User: How can a nanobody grip a site that mixes an aromatic ring, charged arginines and loop backbone that needs hydrogen-bond partners? The target is a bacterial DUF1801 domain-containing protein.

Target: MPMWSSAMVDSVEEFLDDYAPEVRALALGLRALVRKVVPDAAEKLHRPWRTIAYGRTRKFCAIAPHQAWVNLQFHNGATLEDPTGLLEGTGKSMRHVKVTTLADLEDERVATLLRQAAEGAA

Starting nanobody: EVQLQASGGGLVQPGGSLRLSCAASGIIFSSYYMSWYRQAPGKQREVVATIFTDGSTGYQDSVEGRFTISRDMAKNTVYLQMNSLKPEDTAVYFCNALDEDDYEEHYWGQGTQVTVSS

The predicted pose of the binder on its target:
């Protein structure tokens, strides 16, 4: 999809128009990070769940924007090595990283979690 | 213990309307995402509408603008208002509850049949 073509609308970018500019920037930043770390991941917008999901053989993460932050969800998050406790959540297997600033996207621990999750989904 | 009771299905002509209801017990709506799924003959069950814990909503493209999910906190009931119904909306509709902190544990109601035919 050419970046400069106004005739083509990216459905993820259209979906994110519903959110405040700060939240949109965080979600797009996470999208770029997932694509950089896991370039072979399939992307699917789940409009009823308001998530952008990523998978290989199976789903491994999703971007879930909220009013003032974005969660990066890990479907098998309980299995990931997280020695500094970056993951939040109390579910059986699901965990998330709460992203509130653009600086959070530069945290190498996020990329490390993404690599682990993607390897488990190969 | 979570229990979901869906009702309100029926036979309606194209362009008609129906309102589905899902009475819930054993859950607190501030902690659960509530959604409606549907399953047409020979197809996989698919989510059509969700209402989140903060009251915001999400819709499948094919129903947005025609269907409205809502909830009544006092009655612990979730609704799906279905307007401008089309034959392709024919399906069994299920309500679903999902703990916002545990995205794996879905609770299902029994289905209610919606049939749209001329």

Model: It has to cover nonpolar surface while satisfying the polar groups it takes out of water. All structures and binding outcomes here are computed, not measured, and may be mistaken. Numbering is sequential along each chain, with no antibody scheme, and residues are the binder's unless marked as the target's.

User: The starting design has no reliable pose, so its contacts are unknown. Is p.Glu100Pro, in CDR3, better, worse or a tie?

Model: A predicted tie, so the start remains the incumbent. Proline restricts the backbone, but no clear pose emerges.

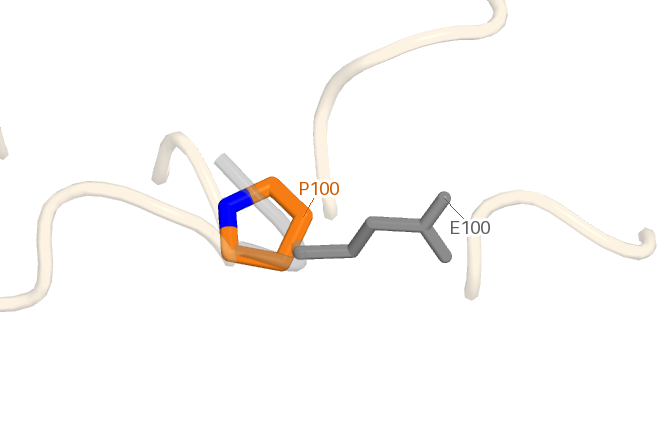
In p.Glu100Pro, the old side chain is gray and the new one orange, with no target residue (blue in close-ups) near enough to draw. The close-ups each come from a single predicted structure, whose polar contacts are dashed; the text counts only contacts that most of the models share.

User: Is p.Asp102Leu, also in CDR3, likely to harm binding?

Model: Yes, it is predicted to be harmful. A hydrocarbon replaces a charge, but there is no dependable pose to explain the loss.

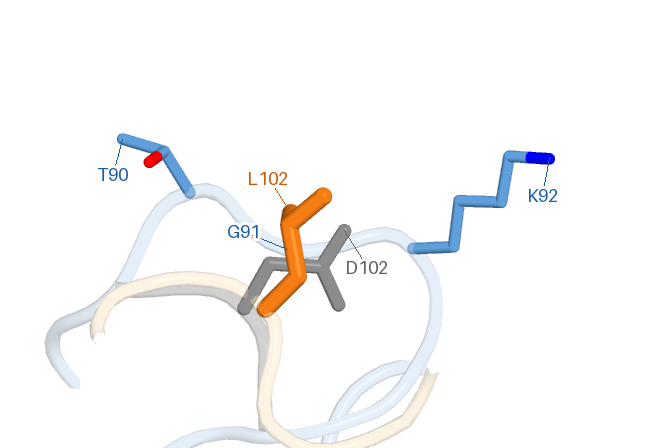
The p.Asp102Leu swap is shown with target Thr90, Gly91 and Lys92.

User: Does p.Gly58Pro, in CDR2, improve on the incumbent?

Model: No, it's a predicted step backward. The pose stays unresolved; glycine's flexibility or small size may matter.

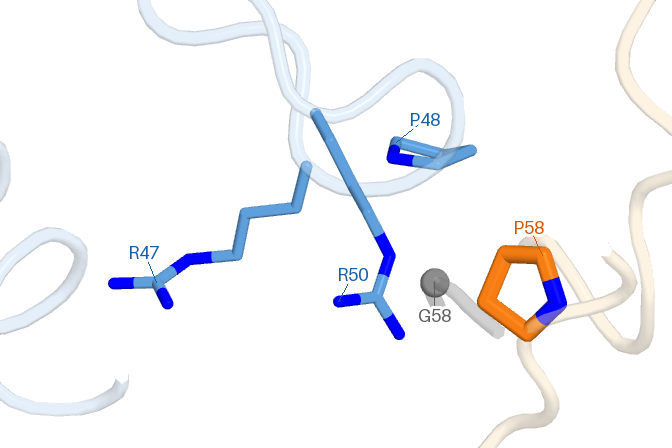
The p.Gly58Pro swap appears with target Arg47, Pro48 and Arg50.

User: How does p.Phe52Ser + p.Gly58Arg + p.Tyr59Asp, all in CDR2, alter the interaction?

Model: The modelled interaction is diminished. This candidate loses two aromatic rings and the glycine, and offers no clear pose to separate their effects.

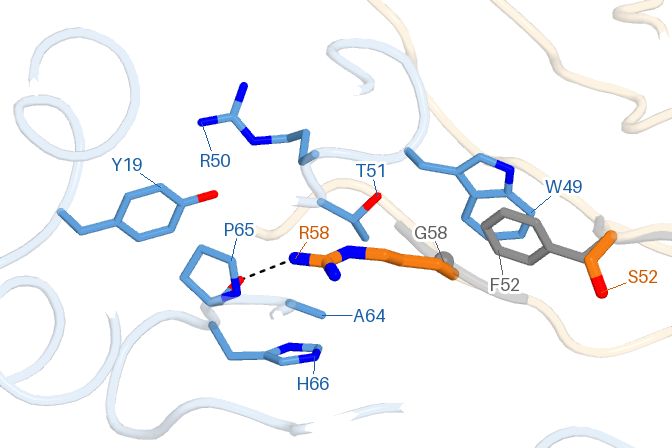
With the old binder laid onto the new pose, p.Gly58Arg + p.Phe52Ser appears beside target Tyr19, Trp49 and Arg50.

User: Better, worse or tie for p.Phe52Leu + p.Tyr103Phe + p.Glu104Asp, spanning CDR2 and CDR3?

Model: Better in the predictions, and it becomes the incumbent. A credible pose appears: Leu52 rests against target Arg50, Phe103 meets target Gln73 and Met94, and Asp104 hydrogen-bonds to target Ser93. The smaller side chains may let the loops settle, though no single swap can take the credit.

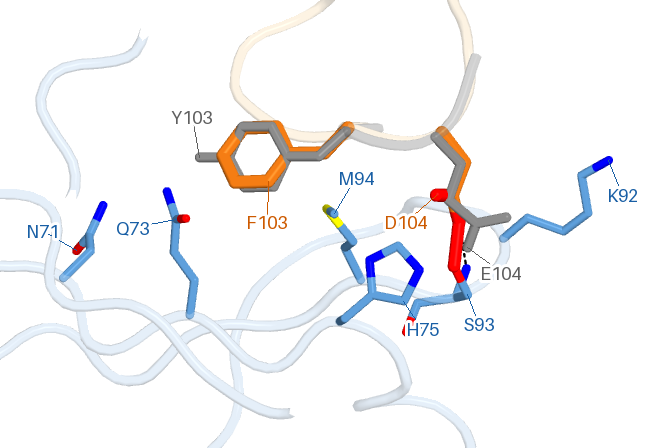
Target Gln73, Ser93 and Met94 accompany p.Tyr103Phe + p.Glu104Asp.

User: Now Ser35 in CDR1 grazes target Trp49, Ser56 in CDR2 grazes target Arg50, and Asp102 lies against target Gly91. Is p.Ser35Asn + p.Ser56Asn + p.Asp102Leu likely to hurt?

Model: Yes, the expected harm is large. The pose becomes uncertain. Leu102 is a suspect, since it also hurts alone.

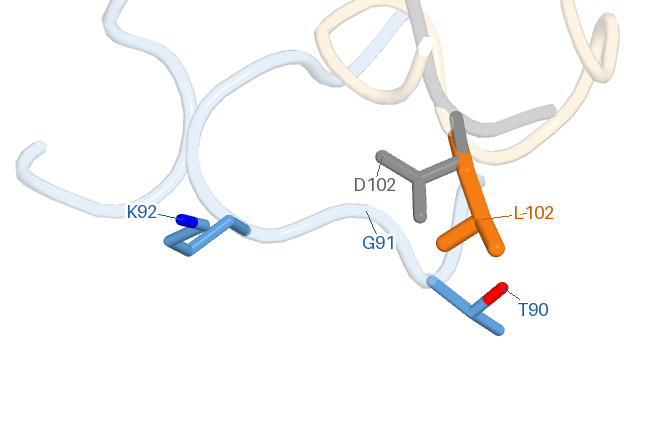
On the variant laid onto the earlier pose, p.Asp102Leu appears beside target Thr90, Gly91 and Lys92.

User: Is p.Ser35Ile + p.Asp101Ser + p.Asp102Arg an improvement? Besides those Ser35 and Asp102 contacts, it involves Asp101's backbone hydrogen bond to the backbone of target Gly91.

Model: No, it's a large predicted step backward, with no trustworthy pose. Replacing both aspartates may reshape CDR3, and arginine may be unwelcome near target Lys92.

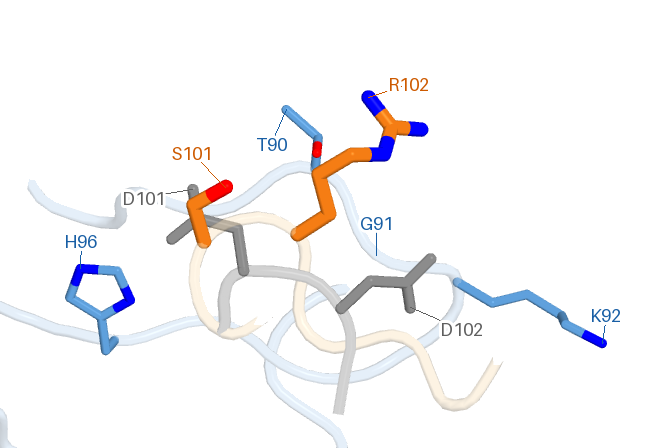
With the variant laid onto the earlier pose, p.Asp101Ser + p.Asp102Arg appears near target Gly91, Lys92 and His96.

User: What does p.Ser56Met do to the interaction, where serine only brushes target Arg50?

Model: The computed interaction is greatly enhanced, making this the incumbent. Met56 nestles against target Tyr19, Arg50 and Gln67. Its long, flexible, nonpolar side chain probably covers surface that serine cannot reach.

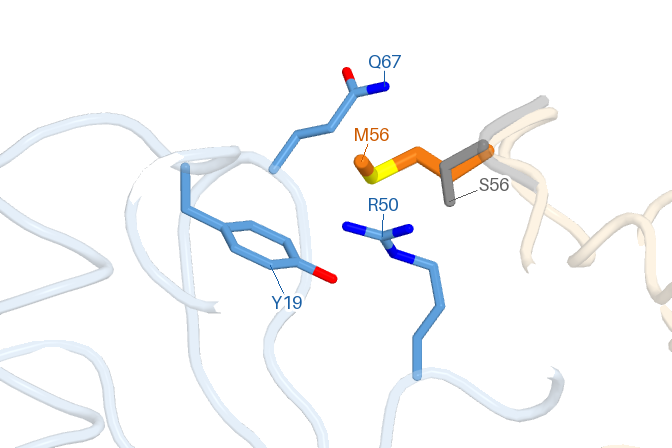
Target Tyr19, Arg50 and Gln67 are drawn with p.Ser56Met.

User: How would you tag p.Ser35Trp + p.Thr50Leu + p.Phe103Met? Ser35 skims target Trp49, CDR2's Thr50 touches that residue and hydrogen-bonds to target Pro48's backbone, and Phe103 contacts target Gln73 and Met94.

Model: Far worse, by prediction, and without a settled pose. Leucine cannot supply threonine's hydroxyl bond, and the added bulk may crowd target Trp49.

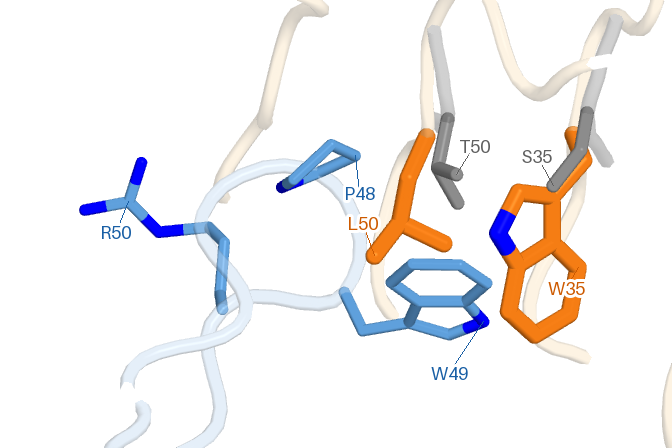
The p.Thr50Leu + p.Ser35Trp swaps appear with target Pro48, Trp49 and Arg50.

User: Is p.Ser31Arg + p.Asp102Asn + p.Glu105Asp likely to be harmful? Ser31 in CDR1 and Glu105 in CDR3 lack consistent contacts; Asp102 touches target Gly91 and Lys92, hydrogen-bonding to the latter's backbone.

Model: No, it is predicted to be neutral, and the incumbent stays. Asn102 keeps only the contact with target Gly91, while Arg31 and Asp105 find no regular partner. The bond from position 102 seems dispensable.

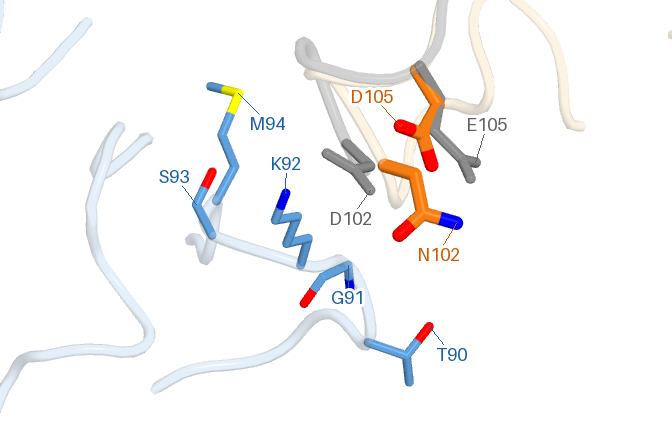
The p.Asp102Asn + p.Glu105Asp swaps are shown with target Thr90 through Met94.

User: Does p.Ser31Arg + p.Asp99Asn + p.Glu100Pro + p.Asp102Asn beat the incumbent? Of the old residues, only Asp102 steadily touches the target, at Gly91 and Lys92.

Model: Yes, it's a predicted improvement, and all four swaps carry forward. Asn102 now lies against target Thr90; the other three make no lasting contact. Asp101's backbone gains hydrogen bonding to target Thr90 and Asp54 bonds to target Gln67's backbone, while Asp104 loses its bond to target Ser93. CDR3 may be reshaped, but Pro100 alone ties in the starting design, so the credit stays with the combination.

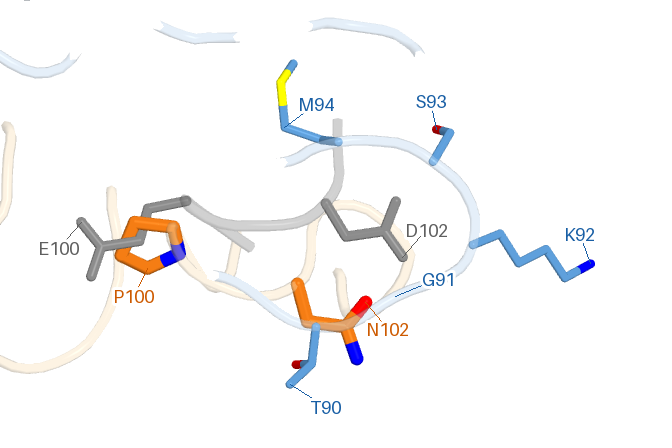
Target Thr90 through Met94 accompany p.Asp102Asn + p.Glu100Pro.

User: How does p.Tyr33Phe + p.Asp54Asn + p.Leu98Phe change the interaction? CDR1's Tyr33 and CDR3's Leu98 press on target Trp49, while CDR2's Asp54 touches and hydrogen-bonds to target His66 and Gln67.

Model: The modelled interaction is sharply diminished, and the pose is no longer reliable. The missing hydroxyl, the lost charge or the larger ring could each contribute.

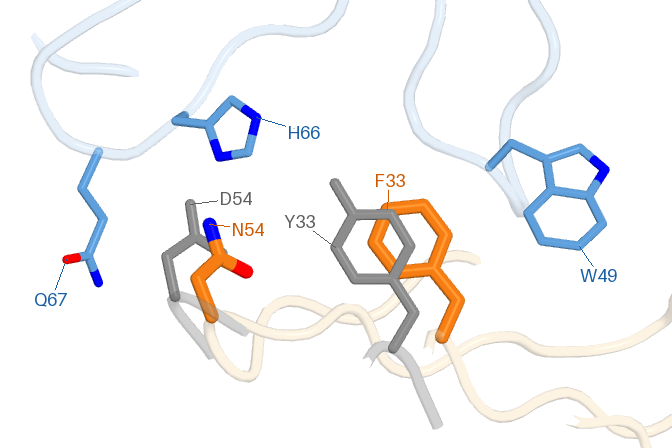
The p.Asp54Asn + p.Tyr33Phe swaps appear with target Trp49, His66 and Gln67.

User: Better, worse or tie for p.Thr50Val + p.Asp54Glu + p.Asn102Leu? The old residues engage target Pro48 and Trp49, His66 and Gln67, and Thr90, respectively.

Model: Far worse, as computed. Val50 contacts target Pro48 and Trp49 but lacks the hydrogen bond, Glu54 keeps only a bond to target His66, and Leu102 hardly reaches target Thr90. Met56 also loses target Gln67. Similar shape or charge apparently cannot replace precise polar geometry.

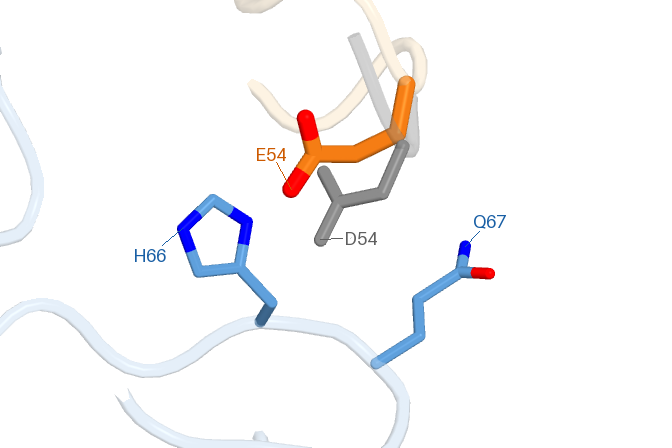
Target His66 and Gln67 are drawn with p.Asp54Glu.

User: Is p.Asp54Ser alone likely to hurt, given aspartate's bonds to target His66 and Gln67?

Model: Yes, weaker binding is expected. Ser54 merely brushes target Gln67, and Met56 again loses that partner. Serine is probably too short, whereas glutamate may be too long.

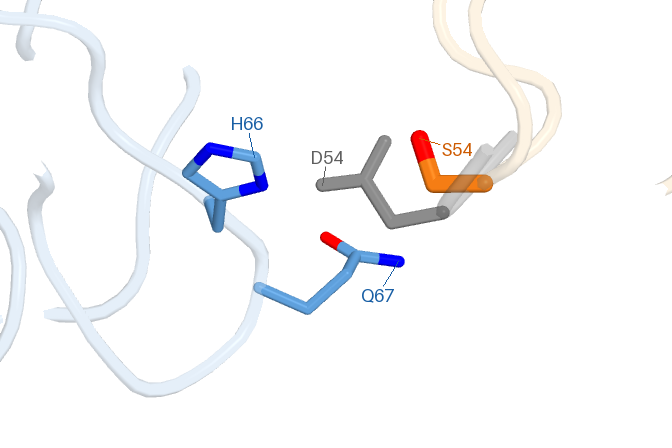
The p.Asp54Ser swap appears beside target His66 and Gln67.

User: Is p.Gly58Gln an improvement? Glycine only skims target Arg47, Pro48 and Arg50.

Model: No, it's a major predicted setback, leaving no convincing pose. The proline and arginine candidates also lose, suggesting that this position needs glycine's size or backbone freedom.

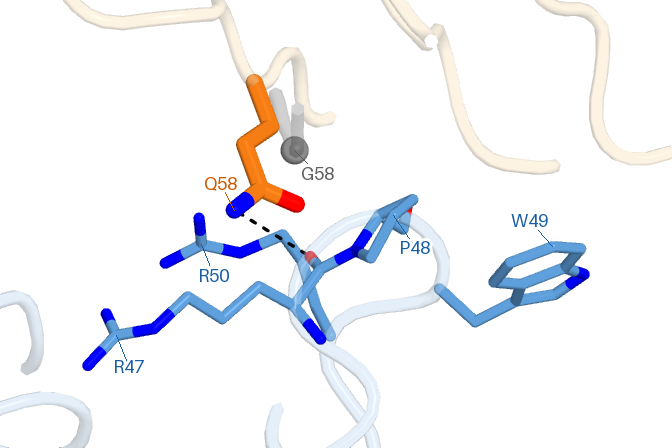
Target Arg47 through Arg50 accompany p.Gly58Gln.

User: How does p.Ser35Ile alone affect the interaction, with serine just grazing target Trp49?

Model: It leaves the predicted interaction about unaltered, so the incumbent stays. Ile35 sits against target Trp49, but Tyr33 loses its contact there, so one contact seemingly replaces another.

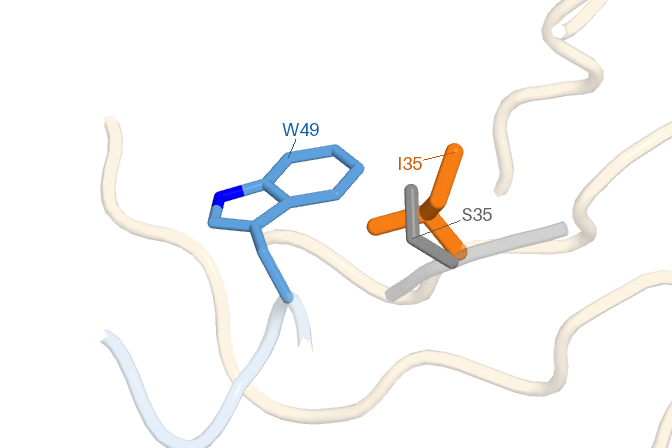
The p.Ser35Ile swap is shown with target Trp49.

User: Which tag fits p.Tyr33Asn + p.Met56Arg + p.Asn102Asp? Tyr33 contacts target Trp49; Met56, target Tyr19, Arg50 and Gln67; and Asn102, target Thr90.

Model: Far worse in the predictions. Asn33 has no steady partner, and Asp102 shifts to target Gly91. Arg56 touches target Tyr19 and Arg50 and bonds to target Asp18's backbone, but puts two positive charges close together. Asp54 loses its bonds to target Gln67, and Asp101 its backbone pairing with target Thr90. Repulsion from target Arg50 and lost contacts probably outweigh the new bond.

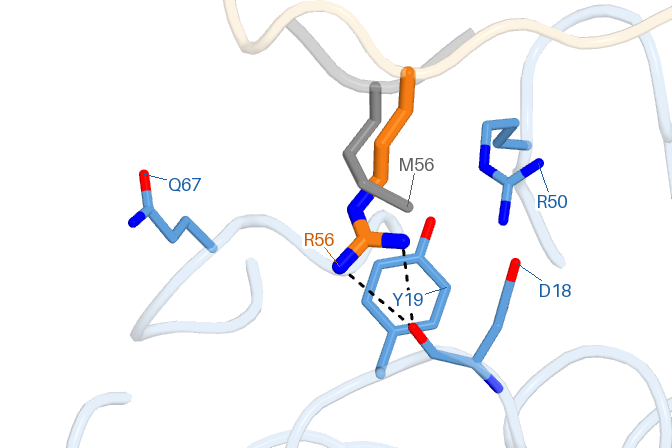
The p.Met56Arg swap appears with target Asp18, Tyr19, Arg50 and Gln67.

User: Which design is best overall, and what does this target want?

Model: The incumbent, which is predicted to bind far better than the start and has a confidently modelled interface. It carries p.Ser31Arg + p.Phe52Leu + p.Ser56Met + p.Asp99Asn + p.Glu100Pro + p.Asp102Asn + p.Tyr103Phe + p.Glu104Asp.

Final nanobody: EVQLQASGGGLVQPGGSLRLSCAASGIIFSRYYMSWYRQAPGKQREVVATILTDGMTGYQDSVEGRFTISRDMAKNTVYLQMNSLKPEDTAVYFCNALNPDNFDEHYWGQGTQVTVSS

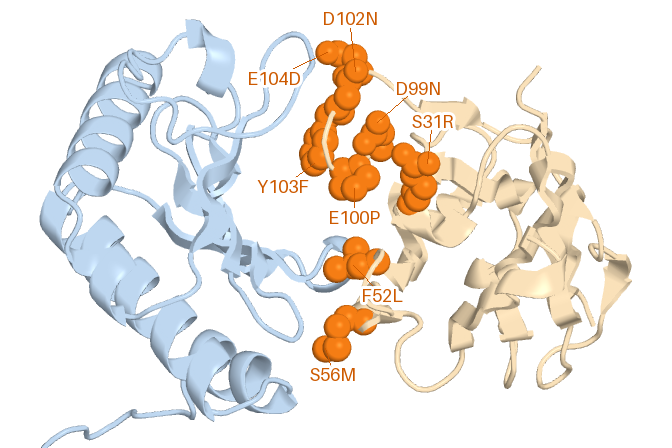
The final complex shows the target in pale blue and the binder in pale orange, with side chains changed from the start as orange spheres.

The predictions favor aromatic and aliphatic side chains around target Trp49, here Tyr33, Leu98 and framework Tyr37 and Val47. They favor uncharged, nonpolar cover for target Arg50 from Leu52 and especially Met56, the clearest single gain, while Phe103 covers target Met94.

The favored polar contacts join Thr50 to target Pro48's backbone, Asp54 to target His66 and Gln67, and framework Asp61 to target Arg47 through a salt bridge. In CDR3, Asp101's backbone and the short, polar Asn102 and Asp104 hold the target loop at Thr90 and Lys92.

The predictions argue against replacing Gly58 or Asp54. Less firmly, because the evidence comes from combined swaps, they disfavor removing Thr50's hydroxyl, crowding target Trp49 with bigger rings, or placing a positive charge beside target Arg50.